# A minibinder for a SnoaL-like domain protein

The target is a SnoaL-like domain-containing protein from Actinoplanes.

Target sequence: MDVVDFWVRSWTSDDLAAARRVLSPHVEVEWNLDAPVDDEELLQVLHRIAVFADHVALTARTDALDGAALIYDLTAPFGSARLAEFLAVEDEKIVEIRHVYDVTAIDRYFPGLYAN

Starting binder: SKYEGMTKEELLAEIEYYFDKLVDVQQEIESLKKAGDPELAEELKEAKEEREYVLDELEELFIERKKL

Co-folded model of the target and the binder:
């Protein structure tokens, strides 16, 4: 799927202007069981991942009819964390993004990343 | 960048210092949220601003570290 591949390449290289171009202006964003956030907060989180991590590896991708599920391994100086990202796509735009992550690993190796 | 010229060891020490500050400020934020006291609303706002400052410093530190 061109949109998903473009999304992954764009944000993991810290090209947030490119990444934003495939986001719906009404994209719904949430992570874990937290209240929804907006696209500006999402892009700040992704920027910080790209800056804090020594390496971001896409280790799995599973496609659905109108979306994808992605697993990333994030390597930082003091340890690693795993991020699951679920995307819904409509009309060549991402309309929904959900992150699921291990709070203990993120708090330890990427502190403050998802903090509200 | 104010961290330009630091050694790897100096940058890691600064990163650890700001990690410790981040833990402290996040504990303060969680305590203020749990209290739910409207008279502490300014303290909560100030703590969140301090957290953003610490995260910005960490960004600069990690950027400098990647150059080495």
């Amino acid at each position: 799927m061109d949109v998903v591949d473009f999304w992954v390449r764009s944000w993991t290289s810290d090209d947030l202007a490119a990444a934003r171009r495939v986001l719906s202006p009404h994209v719904e964003v949430e992570w874990n069981l937290d209240a929804p956030v907006d696209d500006e907060e999402l892009l700040q989180v992704l920027h910080r991942i790209a800056v804090f991590a020594d390496h971001v590896a896409l280790t799995a991708r599973t496609d659905a009819l109108d979306g994808a599920a992605l697993i990333y391994d994030l390597t930082a100086p003091f340890g690693s964390a795993r991020l699951a990202e679920f995307l819904a796509v409509e009309d060549e735009k991402i309309v929904e993004i959900r992150h699921v992550y291990d709070v203990t690993a993120i708090d330890r190796y990427f502190p403050g990343l998802y903090a509200n | 960048s104010k961290y330009e010229g630091m050694t790897k060891e100096e940058l890691l020490a600064e990163i650890e210092y700001y990690f410790d500050k981040l833990v402290d400020v996040q504990q303060e934020i969680e305590s203020l949220k749990k209290a739910g006291d409207p008279e502490l609303a300014e303290e909560l706002k100030e703590a969140k601003e301090e957290r953003e400052y610490v995260l910005d410093e960490l960004e600069e530190l990690f950027i400098e570290r990647k150059k080495l």

All structures and binding outcomes here are predictions from computed models, not measurements.

## The binder's two helices

Round 1. After the binder mutations Ile15→Val and Arg51→Gly, does predicted binding go down?

Prediction: Yes, sharply. In the starting design, our first template, Ile15 on helix 1 grazes the target's Phe78, and Arg51 on helix 2 rests against its Ala115. The variant has no reliable pose. Both side chains shrink, and glycine can loosen a helix, but the two effects cannot be separated.

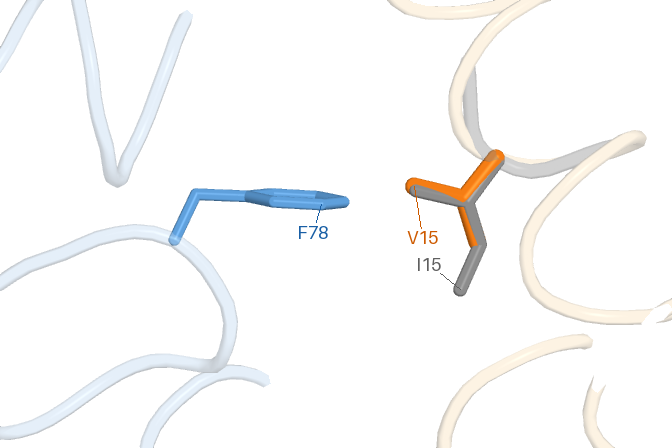
Ile15→Val near the target's Phe78, laid onto the template's pose, with the old side chain gray, the new one orange and target residues blue. Throughout, dashed lines are the polar contacts of just the one model drawn; the discussion ignores those that don't recur across predictions.

Round 2. Does Glu59→Ile give better predicted affinity than the template has?

Prediction: No, poorer affinity. Glu59, on helix 2, hydrogen-bonds to the target's Gln44 and His47, forms a salt bridge with Arg48 and lies against Phe52. Isoleucine cannot make the polar bonds, but with no dependable pose it is unclear whether chemistry or shape is responsible.

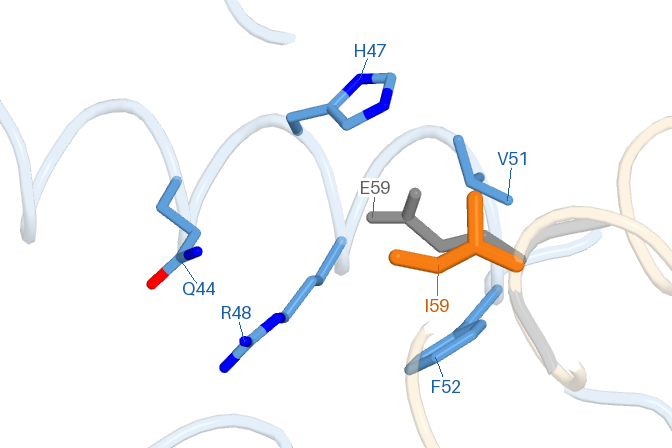
Glu59→Ile beside the target's Gln44, His47, Arg48 and Phe52.

Round 3. Is Lys66→Tyr expected to improve or spoil binding?

Prediction: It spoils it badly. Lys66, near the end of helix 2, hydrogen-bonds to the target's backbone at Ala50, Val51 and Ala53, where a helix ends. The variant's placement is uncertain. A flexible, positively charged side chain suits exposed backbone carbonyls, and tyrosine probably cannot take over that role.

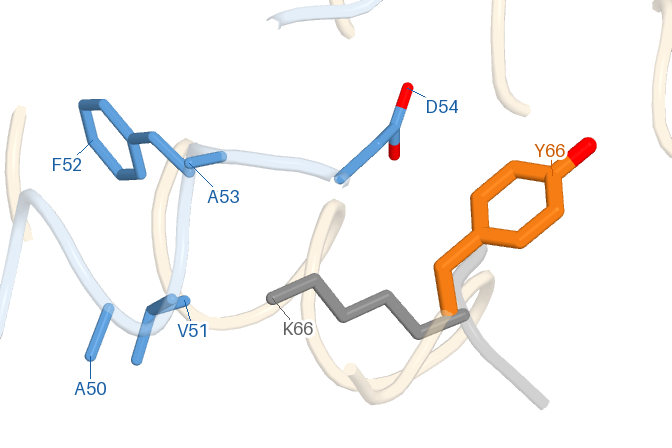
Lys66→Tyr, laid onto the template's pose, near the target's Ala50, Val51 and Ala53.

Round 4. With Glu59→Tyr and Lys66→Met together, does modelled binding fall?

Prediction: Yes, steeply. Tyrosine replaces the acid that pairs with the target's Arg48, and methionine lacks the amino group that bonds to the backbone around its Val51. No trustworthy pose emerges, and either mutation could be responsible.

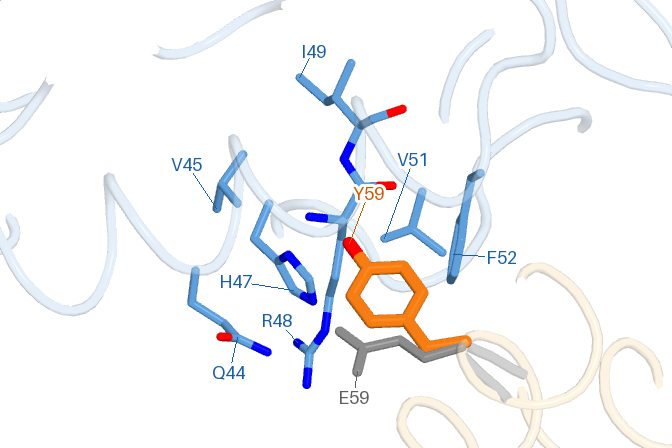
Glu59→Tyr, laid onto the template's pose, among the target's His47, Arg48 and Phe52.

Round 5. Does Arg51→Ala raise predicted affinity above the template's?

Prediction: No, affinity is far poorer. The binder's Arg51 lies against the target's Ala115, and the alanine variant cannot be placed with confidence. Alanine suits helices, so lost reach or charge is a likelier cause than a weakened helix, though that modest contact hardly explains so large a drop.

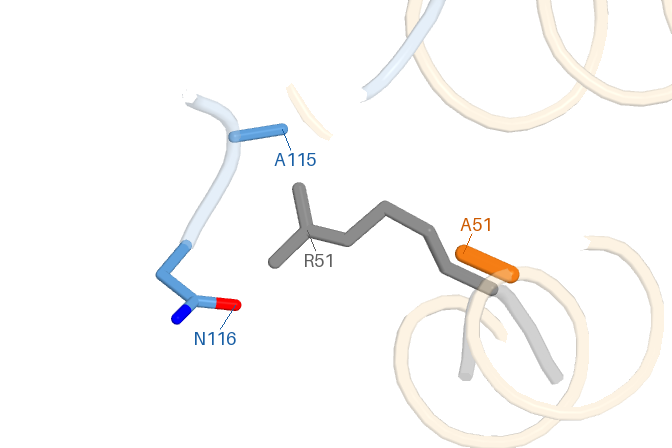
Arg51→Ala near the target's Ala115 and Asn116.

Round 6. Do Glu59→His and Phe62→Asn tend to help or harm predicted binding?

Prediction: They harm it greatly. Phe62, on helix 2, sits against the target's nonpolar Val51, Phe52 and Pro77. Small, polar asparagine seems a poor match there, but histidine also removes the acid facing the target's Arg48, and no reliable pose shows which matters more.

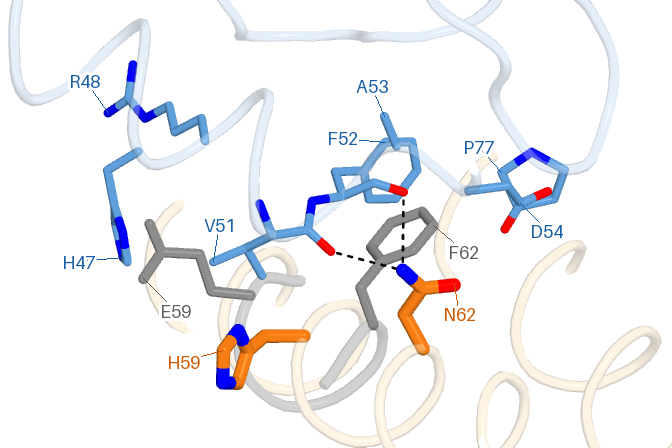
Glu59→His and Phe62→Asn near the target's Arg48, Val51, Phe52 and Pro77.

## Around the target's Arg108, Arg48 and Phe52

Round 7. Does predicted binding drop after Phe19→Arg?

Prediction: No, it goes up instead. Phe19, on helix 1, leans on the target's Phe78 and Pro111. Arginine keeps the Phe78 contact and adds a hydrogen bond to the backbone of Arg108, so a long stem with a polar tip appears to suit this spot. The binder's Arg51 also gains a bond to the target's Asn116 backbone, and its Leu55 meets the target's Phe52. This variant becomes the template.

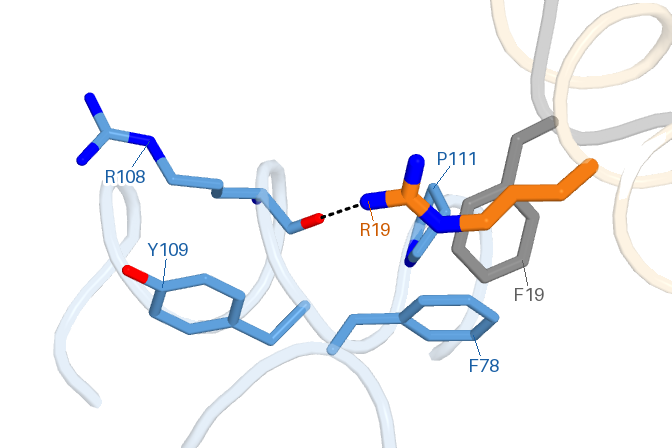
Phe19→Arg with the target's Phe78, Arg108, Tyr109 and Pro111.

Round 8. Do Asp24→Glu and Glu59→Val give better computed affinity than the template has?

Prediction: Yes, far better affinity. Position 24, on helix 1, has no lasting target contact before or after. Val59 gives up glutamate's bonds to the target's His47 and Arg48 and instead nestles against His47, Arg48, Val51 and Phe52, while the binder's Leu55 leaves the target's Gly112.

A compact nonpolar fit is a plausible explanation, although neither mutation is tested alone. The similar isoleucine lowered predicted binding on the earlier template, so exact size or context may matter. Both mutations are carried forward.

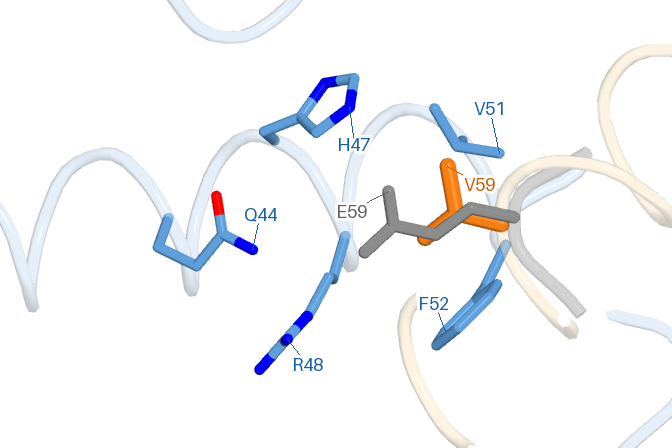
Glu59→Val among the target's His47, Arg48, Val51 and Phe52.

Round 9. Is Phe62→Leu likely to improve or spoil modelled binding?

Prediction: It spoils it severely. Leucine still touches the target's Phe52 but no longer reaches Pro77. The binder's Val59 also loses the target's Phe52, and its Arg19 loses the bond to Arg108. Being nonpolar is apparently not enough here: the broad aromatic ring seems to matter.

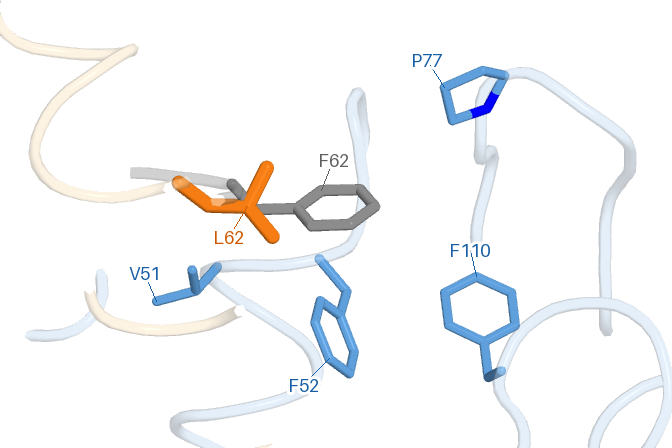
Phe62→Leu near the target's Phe52 and Pro77.

Round 10. After Arg19→Ile and Gln26→Asn, is predicted binding lower?

Prediction: Yes, much lower. In this template, Arg19 bonds to the target's backbone at Arg108 and Tyr109, whereas isoleucine offers only nonpolar contact with Phe78 and Pro111. Further along helix 1, the shorter Asn26 loses glutamine's contact with the target's Pro111. Either loss could contribute.

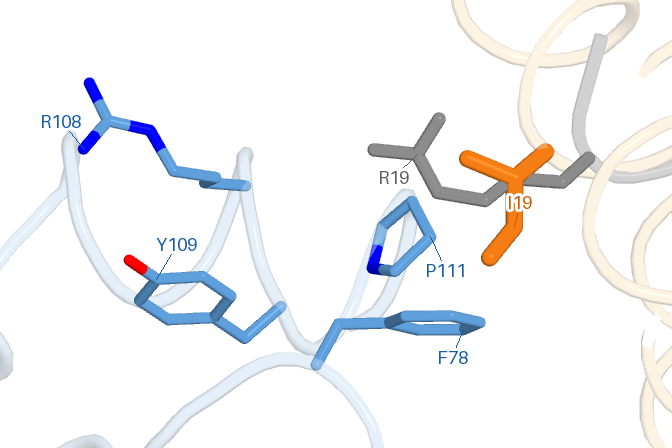
Arg19→Ile with the target's Phe78, Arg108, Tyr109 and Pro111.

Round 11. Does Asp56→Ala beat the template in predicted affinity?

Prediction: No, it falls far short. Asp56, on helix 2, forms a salt bridge with the target's Arg48, while alanine makes no lasting contact. The binder's Leu55 also loses the target's Arg48 and Phe52, and new helix 1 contacts with Phe78 and Pro111 do not compensate. The acid probably helps seat helix 2.

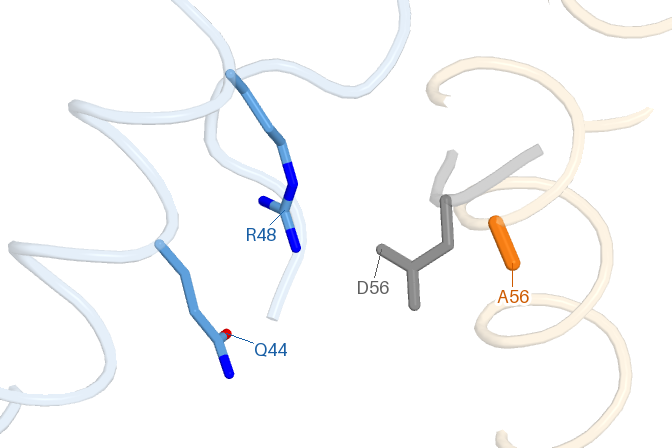
Asp56→Ala near the target's Gln44 and Arg48.

Round 12. Does Phe62→Lys tend to strengthen or weaken computed binding?

Prediction: It weakens it greatly. Lysine touches the target's Phe52 and bonds to its backbone, but loses Pro77. The binder's Arg19, Arg65 and Lys66 also lose bonds to the target's Arg108, Asp54 and Ala50, respectively. A new hydrogen bond seems a poor trade for the ring.

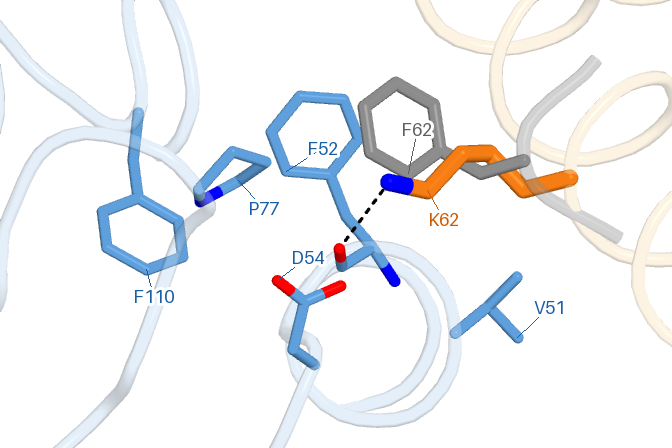
Phe62→Lys near the target's Phe52, Asp54 and Pro77.

## Around the target's Pro111 and Asp54

Round 13. Does Leu22→Arg bring predicted binding down?

Prediction: Yes, a long way. At this helix 1 position, leucine and arginine both rest on the target's Pro111, so the contacts do not explain the drop. Placing a charge against a nonpolar surface may be costly.

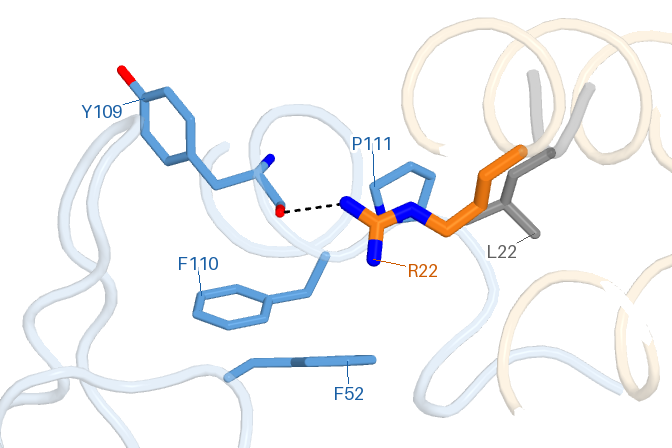
Leu22→Arg near the target's Phe110 and Pro111.

Round 14. Do Leu22→Ser and Val59→Phe yield better modelled affinity than the template?

Prediction: No, far poorer affinity. Serine only brushes the target's Pro111, and Phe59 keeps Arg48 and Phe52 but loses His47 and Val51. The binder's Glu52 and Leu55 part from the target's Arg48, while helix 1 gains contacts with Pro77 and Phe78. Too little bulk at 22, too much at 59, or both could be responsible.

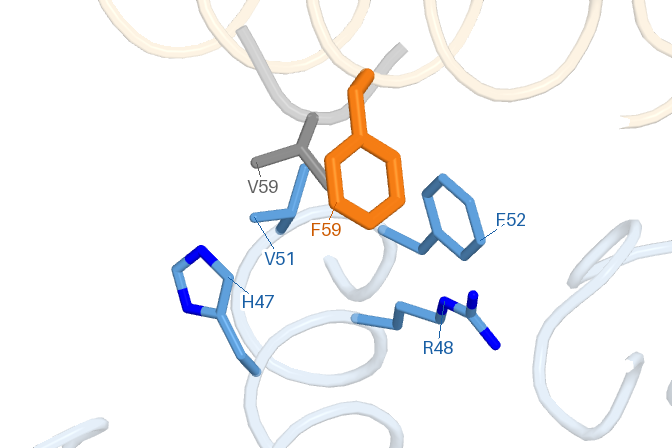
Val59→Phe among the target's His47, Arg48, Val51 and Phe52.

Round 15. Are Arg19→Tyr and Phe62→Gln expected to help or hurt binding?

Prediction: They hurt it badly. Tyr19 keeps the backbone bond to the target's Tyr109, loses the one to Arg108, and touches Phe52, Phe78 and Pro111. Gln62 bonds to the target's Asp54 and Phe52 backbone but leaves Pro77, and the binder's Leu55 and Val59 lose Phe52. The result fits the other replacements of Phe62, though Tyr19 may contribute.

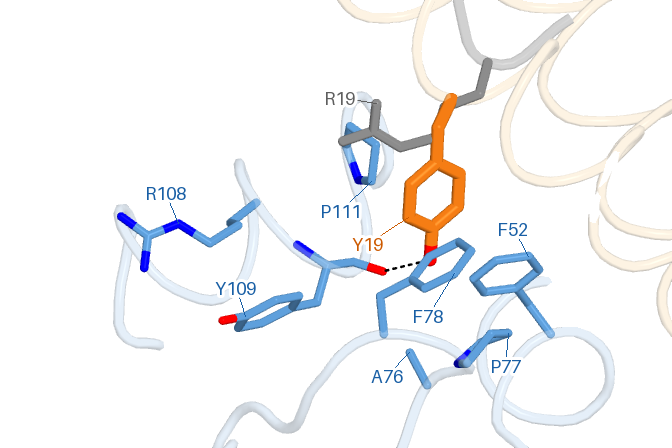
Arg19→Tyr with the target's Phe52, Phe78, Tyr109 and Pro111.

Round 16. With Leu22→Phe and Arg51→Ser, does computed binding decline?

Prediction: Yes, markedly. The binder shifts on the target, and Phe22 meets Asp107 instead of Pro111. Ser51 loses arginine's contacts with the target's Gly112 and Ala115, and the binder's Glu52 and Leu55 come away from Arg48. A bulkier residue at 22 or a shorter one at 51 could each unsettle the pose.

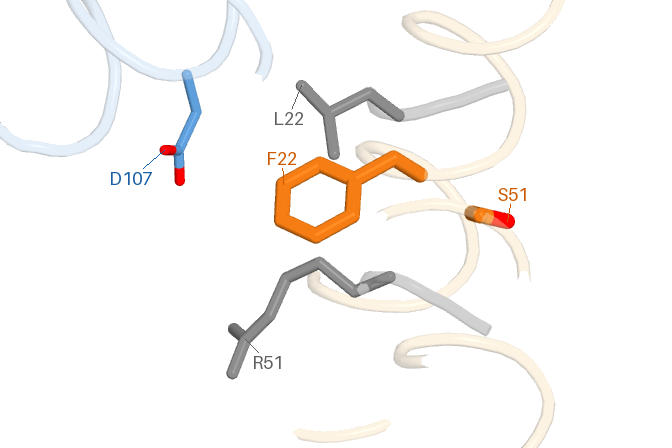
Leu22→Phe and Arg51→Ser with the target's Asp107, the old binder laid onto the new pose.

Round 17. Does Arg65→Phe give better predicted affinity than the template has?

Prediction: No, about equal affinity. Arg65, late in helix 2, forms a salt bridge with the target's Asp54. Phenylalanine finds no lasting partner, and the binder's Phe62 loses the target's Pro77. Neither contact seems essential, which suggests that Phe62 matters for more than reaching Pro77. The template keeps Arg65.

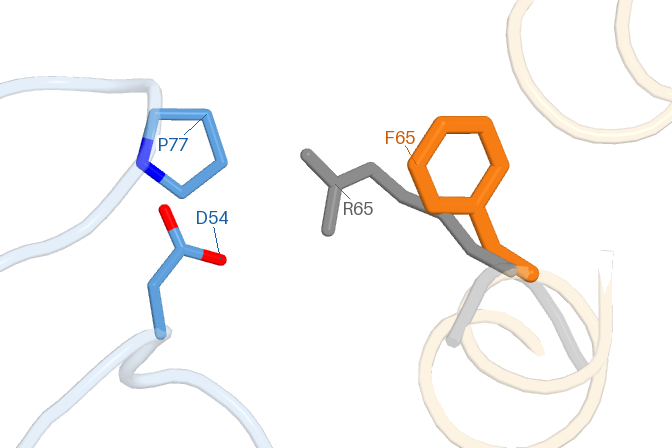
Arg65→Phe near the target's Asp54 and Pro77.

Round 18. Does Val23→Phe tend to improve or spoil predicted binding?

Prediction: It improves it. Val23, on helix 1, only skims the target's Pro111, whereas phenylalanine lies against Arg108, Tyr109 and Pro111. The binder's Gln26 also gains a bond to the target's Asn116 backbone. The ring probably covers surface that valine cannot reach, and the mutation is kept.

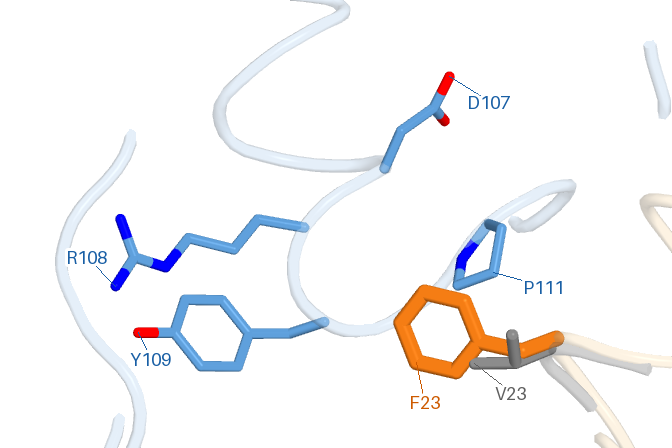
Val23→Phe with the target's Arg108, Tyr109 and Pro111.

## The whole interface

The best design carries Phe19→Arg, Val23→Phe, Asp24→Glu and Glu59→Val. It has a confidently modelled interface and is predicted to bind far better than the starting design.

Final binder: SKYEGMTKEELLAEIEYYRDKLFEVQQEIESLKKAGDPELAEELKEAKEEREYVLDELVELFIERKKL

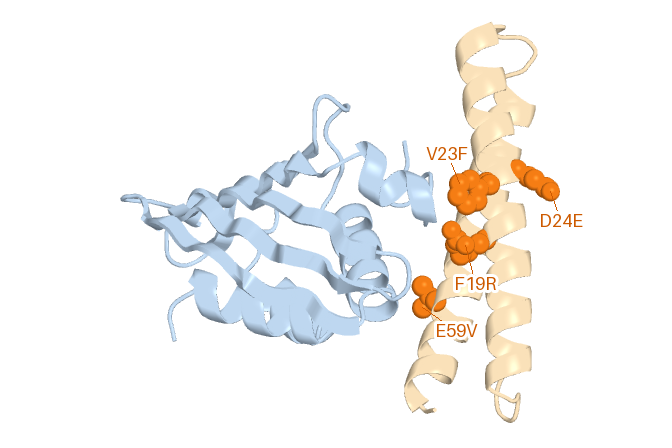
The final complex, with the target pale blue, the binder pale orange and side chains that differ from the start as orange spheres.

On binder helix 1, the predictions favor arginine at 19 to reach the target's backbone around Tyr109, leucine at 22 against Phe110 and Pro111, and an aromatic ring at 23 over Arg108, Tyr109 and Pro111.

On helix 2, they favor a nonpolar center around the target's Phe52, built from the binder's Leu55, Leu58, Val59 and Phe62. The support for valine comes from a paired mutation, and positions 55 and 58 are never varied. Around this center, they favor an acid at 56 for the target's Arg48, arginine at 51 beside its Gly112 and Ala115, and lysine at 66 for its backbone at Ala50, Val51 and Ala53. Position 65 appears more tolerant.

The predictions argue against shortening Arg51, removing the charge at 56, putting arginine at 22, or replacing Lys66 or the ring at 62. Large rings at 59 also look unpromising, though they appear only alongside other mutations.